# Mutations in a minibinder designed against phosphinothricin acetyltransferase

The target is a bacterial phosphinothricin acetyltransferase.

Target sequence: MFTRLARREDAGHIACIYNQVIEERSATFETEHRSLESILDWMEKAMPVVVVEADQAIAGFSACFPYRPRPCYQGVAEFCIYVQKEWRRQGAGTLALERLLTEAEQAGMWKMVARVFPENIAGLRLLERLGFRVVGTYQRHARLDDEWRDVHILEYLLSNARNGLTRPE

Starting binder sequence: NRKADMEMALRDAEFILDQLEKGRMSKKEMKDAKKYLKRMAKEFGLEGLLSGGSSSSSSEVSAELIEDFAKKANKLKENLEKALQ

Modelled complex:
């Protein structure tokens, strides 16, 4: 497995993985499948999108998106990491996140923010292993299929934001 | 867009070089990275990507291969920019 930047021709595979995660109700509040067109439009918004290739297949992807529209937040990115079901627990998520952090820093981001369901133990462990800090939990943040969901908030300071701060041990 | 694809491949090459220089690549990752860069060279029409002179039989990517890819891809990108004017 190795990482590369996504190209427009990857949009179909990205859509497939994204929609697999939507169906699983495991990582997003979205409930409707994304069209190919919506993925292409999203990819064109000039934020890093990384794919993980394995044996000529796309095993997963990671992508940044804007945190908030106000200019003071322009260096804060939210992101997702979605691994195709058949490729999970083989290191694809680690590769996707490590590359995404590099690309986000190169793009001038100073902070990455994650919203993670508490039930997503694998996602939480991955983020913590790579140095994300749990900021807190929003209780009953939104509903998914008419059920209230809590959301853990995690952050990672990129090198542009580190002003003498000690890295987590 | 062929220019955008080349810019992405150049950033991939930069990332691979950085990881290689930091000793963060396994032998399998070096093999996969070499296959990727050769595939991109073929897609972009970058003939003779460092296969003749060194005659290295290694299946693993080297800094020299990455740098040759970057040089040739940047040259082609410049030519494409001129053609779009």
């Amino acid at each position: 497995m190795f990482t590369r930047l996504a190209r427009r021709e990857d949009a179909g595979h990205i859509a497939c993985i994204y929609n697999q995660v939507i169906e699983e109700r495991s990582a997003t509040f979205e409930t409707e499948h994304r069209s190919l067109e919506s993925i292409l439009d999203w990819m064109e918004k000039a934020m890093p999108v990384v794919v993980v290739e394995a044996d000529q297949a796309i095993a997963g992807f990671s992508a940044c998106f804007p945190y908030r529209p106000r200019p003071c937040y322009q260096g804060v990115a939210e992101f997702c990491i979605y691994v195709q079901k058949e490729w999970r627990r083989q290191g694809a998520g680690t590769l996707a996140l490590e590359r995404l952090l590099t690309e986000a820093e190169q793009a001038g981001m100073w902070k990455m923010v994650a919203r993670v369901f508490p039930e997503n133990i694998a996602g939480l462990r991955l983020l913590e292993r790579l140095g994300f800090r749990v900021v807190g939990t929003y209780q009953r943040h939104a509903r998914l299929d008419d059920e209230w969901r809590d959301v853990h908030i995690l952050e990672y300071l990129l090198s542009n934001a580190r002003n003498g701060l000690t890295r987590p041990e | 867009n062929r220019k955008a694809d080349m810019e992405m491949a150049l950033r991939d090459a930069e990332f691979i070089l950085d990881q290689l220089e930091k000793g963060r690549m396994s032998k399998k990752e070096m093999k996969d990275a070499k296959k990727y860069l050769k595939r991109m060279a073929k897609e972009f029409g970058l003939e003779g990507l460092l296969s003749g002179g060194s005659s290295s039989s290694s299946s693993e990517v080297s800094a020299e291969l990455i740098e040759d890819f970057a040089k040739k891809a940047n040259k082609l990108k410049e030519n494409l920019e001129k053609a779009l004017q």

All structures and effects on binding described here are computed rather than measured.

## Round 1: Glu29 to Ser

The binder's Glu29, in helix 2, only grazes target Met1 and Leu95. Changing it to Ser is predicted to boost binding, and this variant becomes the baseline, the design on which further mutations are made.

Ser29 hydrogen-bonds to the backbone of target Met1. Nearby, binder Lys28 gains a salt bridge with target Asp55, although binder Asp32 also comes close to that like charge. A short hydroxyl side chain probably fits against the target's N-terminus more easily than a long carboxylate.

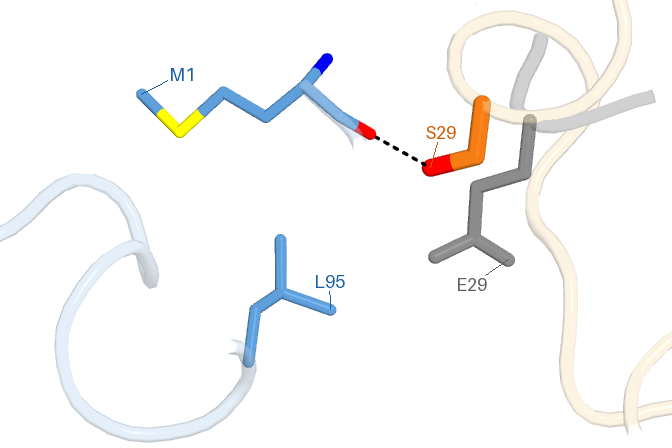
Glu29 to Ser beside target Met1 and Leu95, with the old side chain gray, the new one orange and target residues blue. Only one of the repeated predictions is pictured each time, with dashes for its possible hydrogen bonds; a bond that most other predictions lack is treated as absent in the text.

## Round 2: Lys28 to Asn and Tyr36 to Glu

In binder helix 2, Lys28 pairs with target Asp55, and Tyr36 lies against target Phe2 and Arg4. With both replaced, the design ranks far worse and is set aside.

No reliable placement on the target is found. The loss of a positive charge, of an aromatic surface or of both could be responsible.

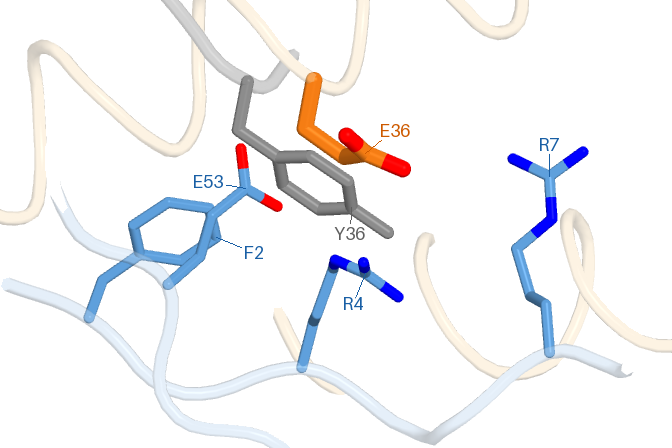
Tyr36 to Glu, overlaid on the baseline pose, with target Phe2, Arg4, Arg7 and Glu53.

## Round 3: Phe15 to Lys

Phe15, in binder helix 1, rests on target Arg99 and Thr102. The Lys variant is much less likely to bind, by the model, and the baseline keeps Phe.

The complex becomes too uncertain for contacts to be assigned. A ring can lie along the arginine side chain and cover the threonine methyl group, whereas lysine presumably gives up that packing and brings a positive charge toward target Arg99.

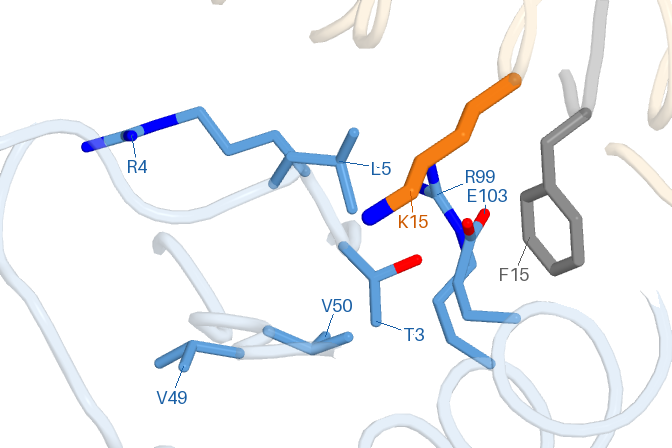
Phe15 to Lys, overlaid on the baseline pose, among target residues including Thr3, Leu5, Arg99 and Glu103.

## Round 4: Phe15 to Tyr and Ser29 to Glu

The binder ring facing target Arg99 and Thr102 gains a hydroxyl, while Ser29, bonded to the target Met1 backbone, reverts to Glu. The ranking is essentially unchanged, and the baseline stands.

Tyr15 keeps the same partners. Glu29 loses the hydrogen bond, and binder Lys28 and Asp32 no longer engage target Asp55. Since the reversion undoes the favorable mutation of round 1, the even result suggests that Tyr15 makes up the difference.

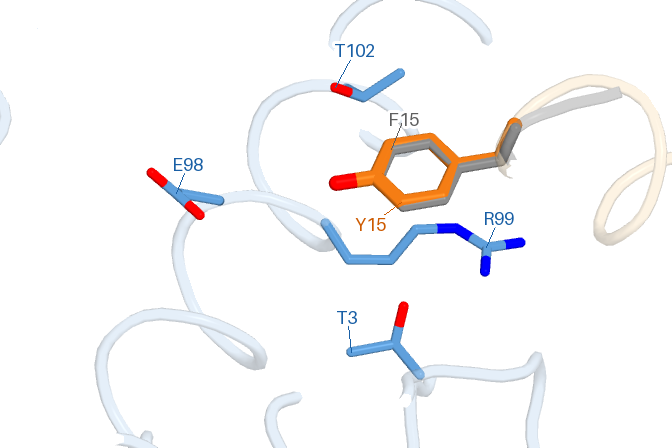
Phe15 to Tyr with target Thr3, Glu98, Arg99 and Thr102.

## Round 5: Asp12 to Phe

Asp12, in binder helix 1, touches target Arg4, hydrogen-bonds to the target Leu5 backbone and forms a salt bridge with target Arg99. Substituting Phe is expected to reduce affinity sharply, so Asp is retained.

The binder docks differently, with Phe12 against target Gly12 and Cys16. A bulky nonpolar ring can replace neither the hydrogen bond nor the charge pair, which probably explains why the original arrangement is abandoned.

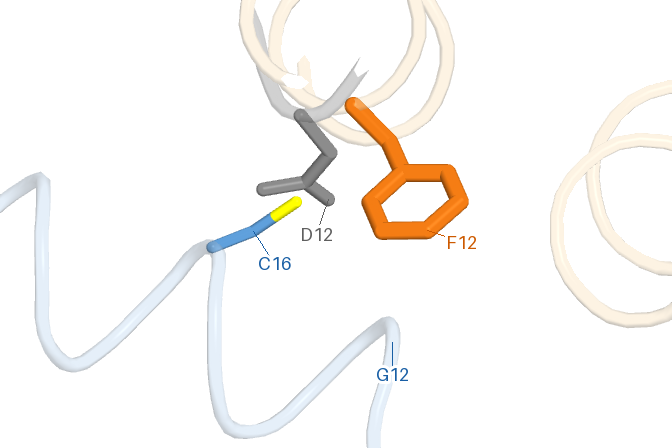
Asp12 to Phe near target Gly12 and Cys16, with the previous binder superimposed on the new pose.

## Round 6: Asp12 to Ala and Phe15 to Tyr

This round removes the binder carboxylate lodged among target Arg4, Leu5 and Arg99, and adds a hydroxyl to the ring on target Arg99 and Thr102. The pair is predicted to diminish binding greatly and is not kept.

The model settles on no dependable complex. Because Tyr15 is tolerated in round 4, Ala12 is the likelier cause. Its small size suggests that losing the carboxylate is costly even without added bulk.

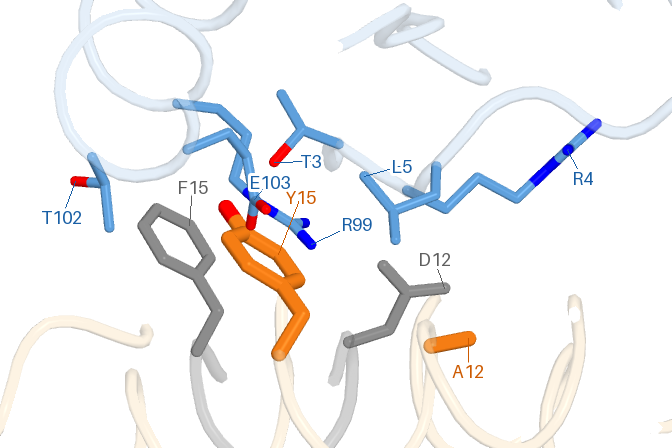
Asp12 to Ala and Phe15 to Tyr, overlaid on the baseline pose, near target Arg4, Leu5, Arg99 and Thr102.

## Round 7: Met40 to Asp

In the baseline, Met40 of binder helix 2 makes only glancing contact with target Arg7. The Asp variant ranks far worse and is dropped.

Asp40 nevertheless forms a salt bridge with target Arg7, and binder Tyr36 gains a hydrogen bond to the same residue, so the contacts do not explain the result. One possibility is that aspartate, a poor helix former, disturbs the binder's own fold.

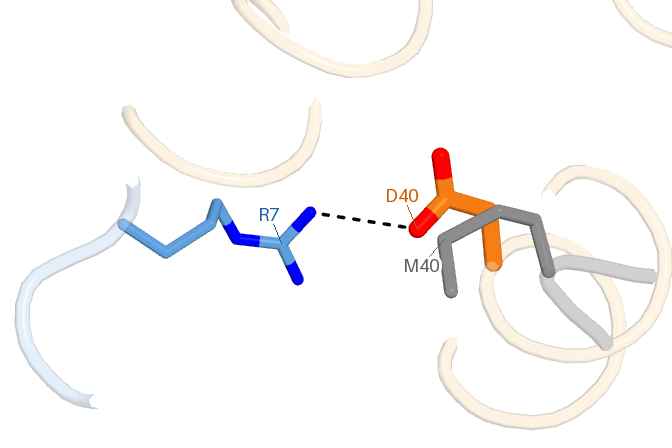
Met40 to Asp beside target Arg7.

## Round 8: Phe15 to Leu, Asp32 to Asn and Tyr36 to Phe

Binder Phe15 covers target Arg99 and Thr102, and binder Tyr36 covers target Phe2 and Arg4. Asp32, in binder helix 2, bonds to the target's Met1 backbone, touches its Phe2 and sits near its Asp55. By the model, the triple mutant is far less likely to bind, leaving the baseline in place.

Its position on the target is unresolved. Each substitution is fairly conservative, but together they remove a ring, a charge and a hydroxyl, and their effects cannot be separated.

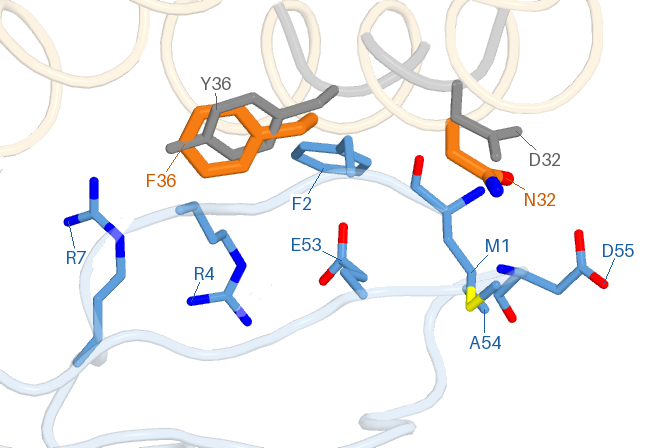
Asp32 to Asn and Tyr36 to Phe among target residues including Met1, Phe2, Arg4 and Asp55.

## Round 9: Lys28 to Ile

Binder Lys28, the salt-bridge partner of target Asp55, is mutated alone. A large reduction in affinity is expected, and Lys stays.

No credible pose emerges. The starting design docks without this salt bridge, so its loss is probably only part of the explanation. A positive charge may generally offset the nearby acids, and β-branched isoleucine may also suit the helix poorly.

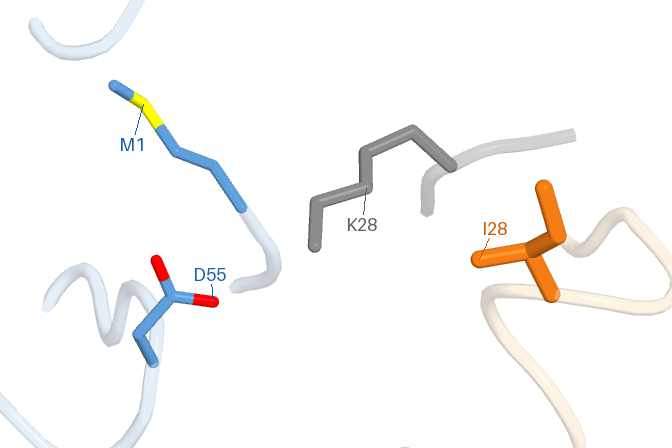
Lys28 to Ile, overlaid on the baseline pose, with target Met1 and Asp55.

## Round 10: Glu7 to Gln and Phe15 to Tyr

Both positions lie in binder helix 1, where Glu7 has no consistent partner and Phe15 meets target Arg99 and Thr102. Together the mutations are expected to enhance affinity, and both enter the baseline.

Gln7 likewise makes no lasting contact, and Tyr15 preserves the ring's packing. In line with round 4, tyrosine may better suit this partly polar surface, although a contribution from neutralizing Glu7 cannot be excluded.

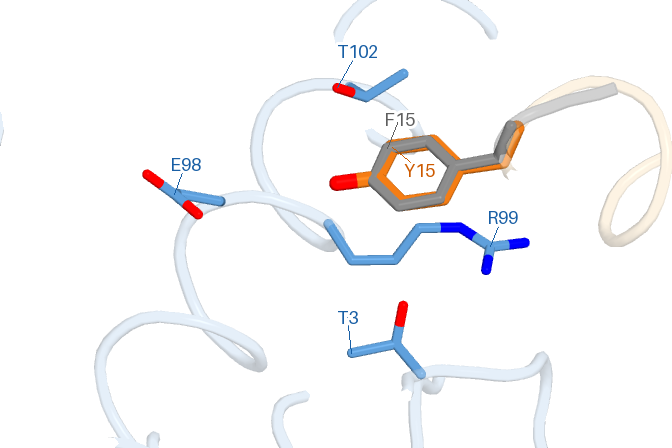
Phe15 to Tyr shown against target Thr3, Glu98, Arg99 and Thr102.

## Round 11: Asp5 to Arg, Arg11 to Ser and Asp32 to Glu

In binder helix 1, Asp5 pairs with target Arg7, while Arg11 lies along target Leu5 and Gln106 and forms a salt bridge with target Glu103. Binder Asp32 holds the target's Met1 backbone and touches its Phe2. This combination ranks far below the baseline and is discarded.

The new contacts cannot be established. Plausibly, Arg5 repels target Arg7, Ser11 cannot reach target Glu103, or Glu32 is too long for the backbone hydrogen bond.

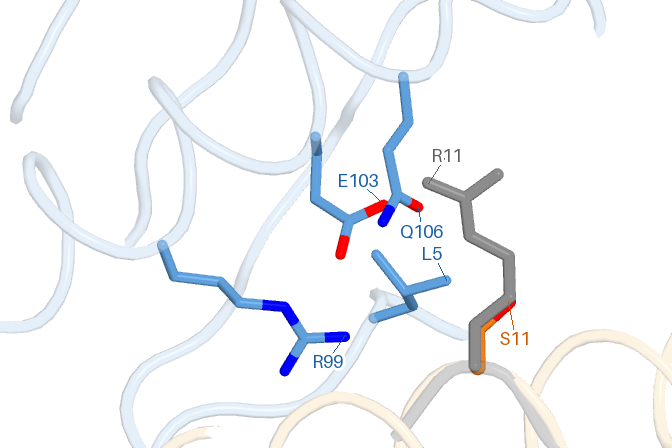
Arg11 to Ser, overlaid on the baseline pose, with target Leu5, Arg99, Glu103 and Gln106.

## Round 12: Arg11 to Trp and Tyr15 to Arg

An aromatic residue replaces the binder arginine paired with target Glu103, and an arginine replaces the binder ring on target Arg99 and Thr102. Predicted binding diminishes steeply, and neither mutation is carried forward.

The model cannot place this variant with assurance. Arg15 may meet the same repulsion proposed for Lys15, and Trp11 cannot form a salt bridge, so either could contribute.

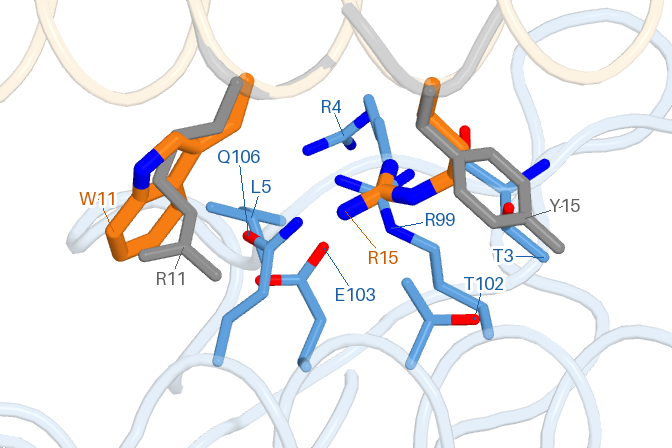
Arg11 to Trp and Tyr15 to Arg, overlaid on the baseline pose, near target Leu5, Arg99, Thr102 and Glu103.

## Round 13: Asp12 to Tyr and Asp32 to Glu

Both binder aspartates hydrogen-bond to the target backbone, Asp12 at Leu5 and Asp32 at Met1. Replacing them makes binding much less likely, by the model, and the baseline is unchanged.

No well-defined complex results. Tyr12 resembles the Phe of round 5 and could account for the decline alone, which leaves the effect of Glu32 unknown.

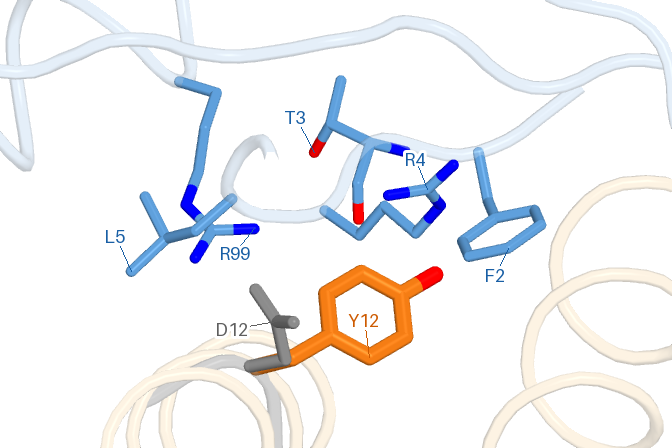
Asp12 to Tyr, overlaid on the baseline pose, with target Phe2, Thr3, Arg4, Leu5 and Arg99.

## Round 14: Asp12 to Ile and Arg39 to Gln

Binder Asp12 links the target's Leu5 backbone and Arg99. Arg39, in binder helix 2, pairs with target Glu53 while lying near the like charge of target Arg4. The double mutant ranks much worse and is not adopted.

Its binding mode is uncertain. Any relief of repulsion by Gln39 appears to be outweighed by the loss of salt bridges, and the earlier rounds make Ile12 a likely contributor.

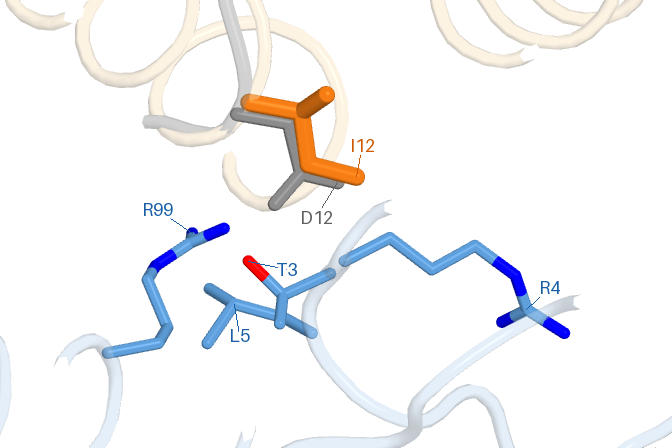
Asp12 to Ile, overlaid on the baseline pose, with target Thr3, Arg4, Leu5 and Arg99.

## Round 15: Ile16 to Leu, Lys28 to Arg and Val61 to Pro

Binder Ile16, in helix 1, and Val61, in a loop, have no persistent target contact. In the current baseline, neither does Lys28. The three mutations are predicted to boost binding, and all join the baseline.

Leu16 now reaches target Phe2, Arg28 brushes target Met1 while keeping the positive charge, and Pro61 has no regular partner. Added hydrophobic packing by leucine is the most visible explanation, but no variant tests it alone.

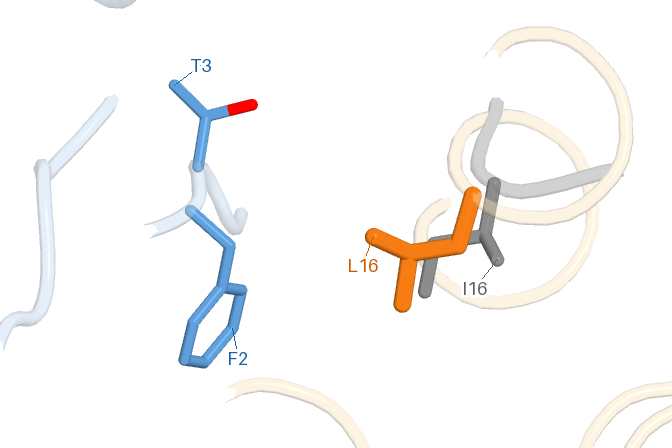
Ile16 to Leu with target Phe2 and Thr3.

## Round 16: Met8 to Ser, Ala63 to Pro and Asn79 to Ala

Met8, in binder helix 1, contacts target Leu5 and Arg7, whereas Ala63 and Asn79, in helix 4, form no stable contact with the target. Expected affinity stays about level, and the baseline is retained.

Ser8 still touches target Leu5 but loses Arg7, and Pro63 and Ala79 gain no partners. The long methionine side chain therefore seems dispensable, unless the other mutations compensate.

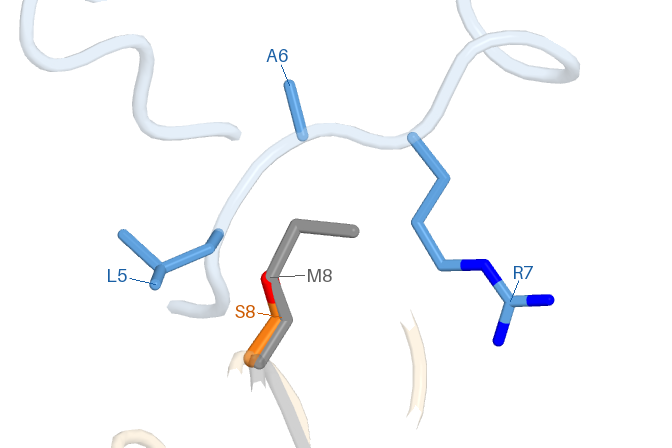
Met8 to Ser with target Leu5, Ala6 and Arg7.

## Final design and interface preferences

The best design is the round 15 variant, which carries Glu7 to Gln, Phe15 to Tyr, Ile16 to Leu, Lys28 to Arg, Glu29 to Ser and Val61 to Pro. It ranks far better than the starting design, and its interface is predicted with confidence.

Final binder sequence: NRKADMQMALRDAEYLLDQLEKGRMSKRSMKDAKKYLKRMAKEFGLEGLLSGGSSSSSSEPSAELIEDFAKKANKLKENLEKALQ

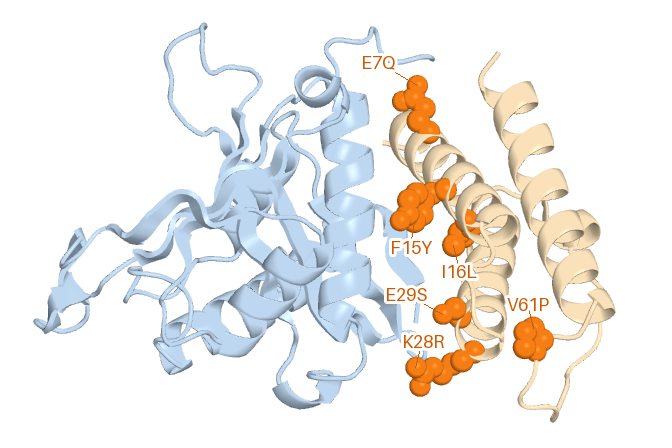
The final complex, with the target pale blue, the binder pale orange and side chains that differ from the start as orange spheres.

On binder helix 1, the predictions favor an aspartate at position 12, where it can bond to the target's Leu5 backbone and pair with its Arg99. Every variant lacking it ranks far worse. Position 15 is best served by an aromatic ring on target Arg99 and Thr102, probably tyrosine. The favored designs also keep Asp5 and Arg11 opposite target Arg7 and Glu103, although neither is tested alone, while position 8 appears more tolerant.

Around the target's N-terminus, the predictions favor a small polar Ser29, which joins binder Asp32 in bonding to the target Met1 backbone, and a basic residue at position 28. In the final model, binder Leu16, Ala33 and Tyr36 supply nonpolar surface for target Phe2, and binder Arg39 and Glu43 complement target Glu53 and Arg7.

The predictions disfavor nonpolar or aromatic residues at binder position 12, positive charge at 15, isoleucine at 28 and aspartate at 40, even though the last adds a salt bridge.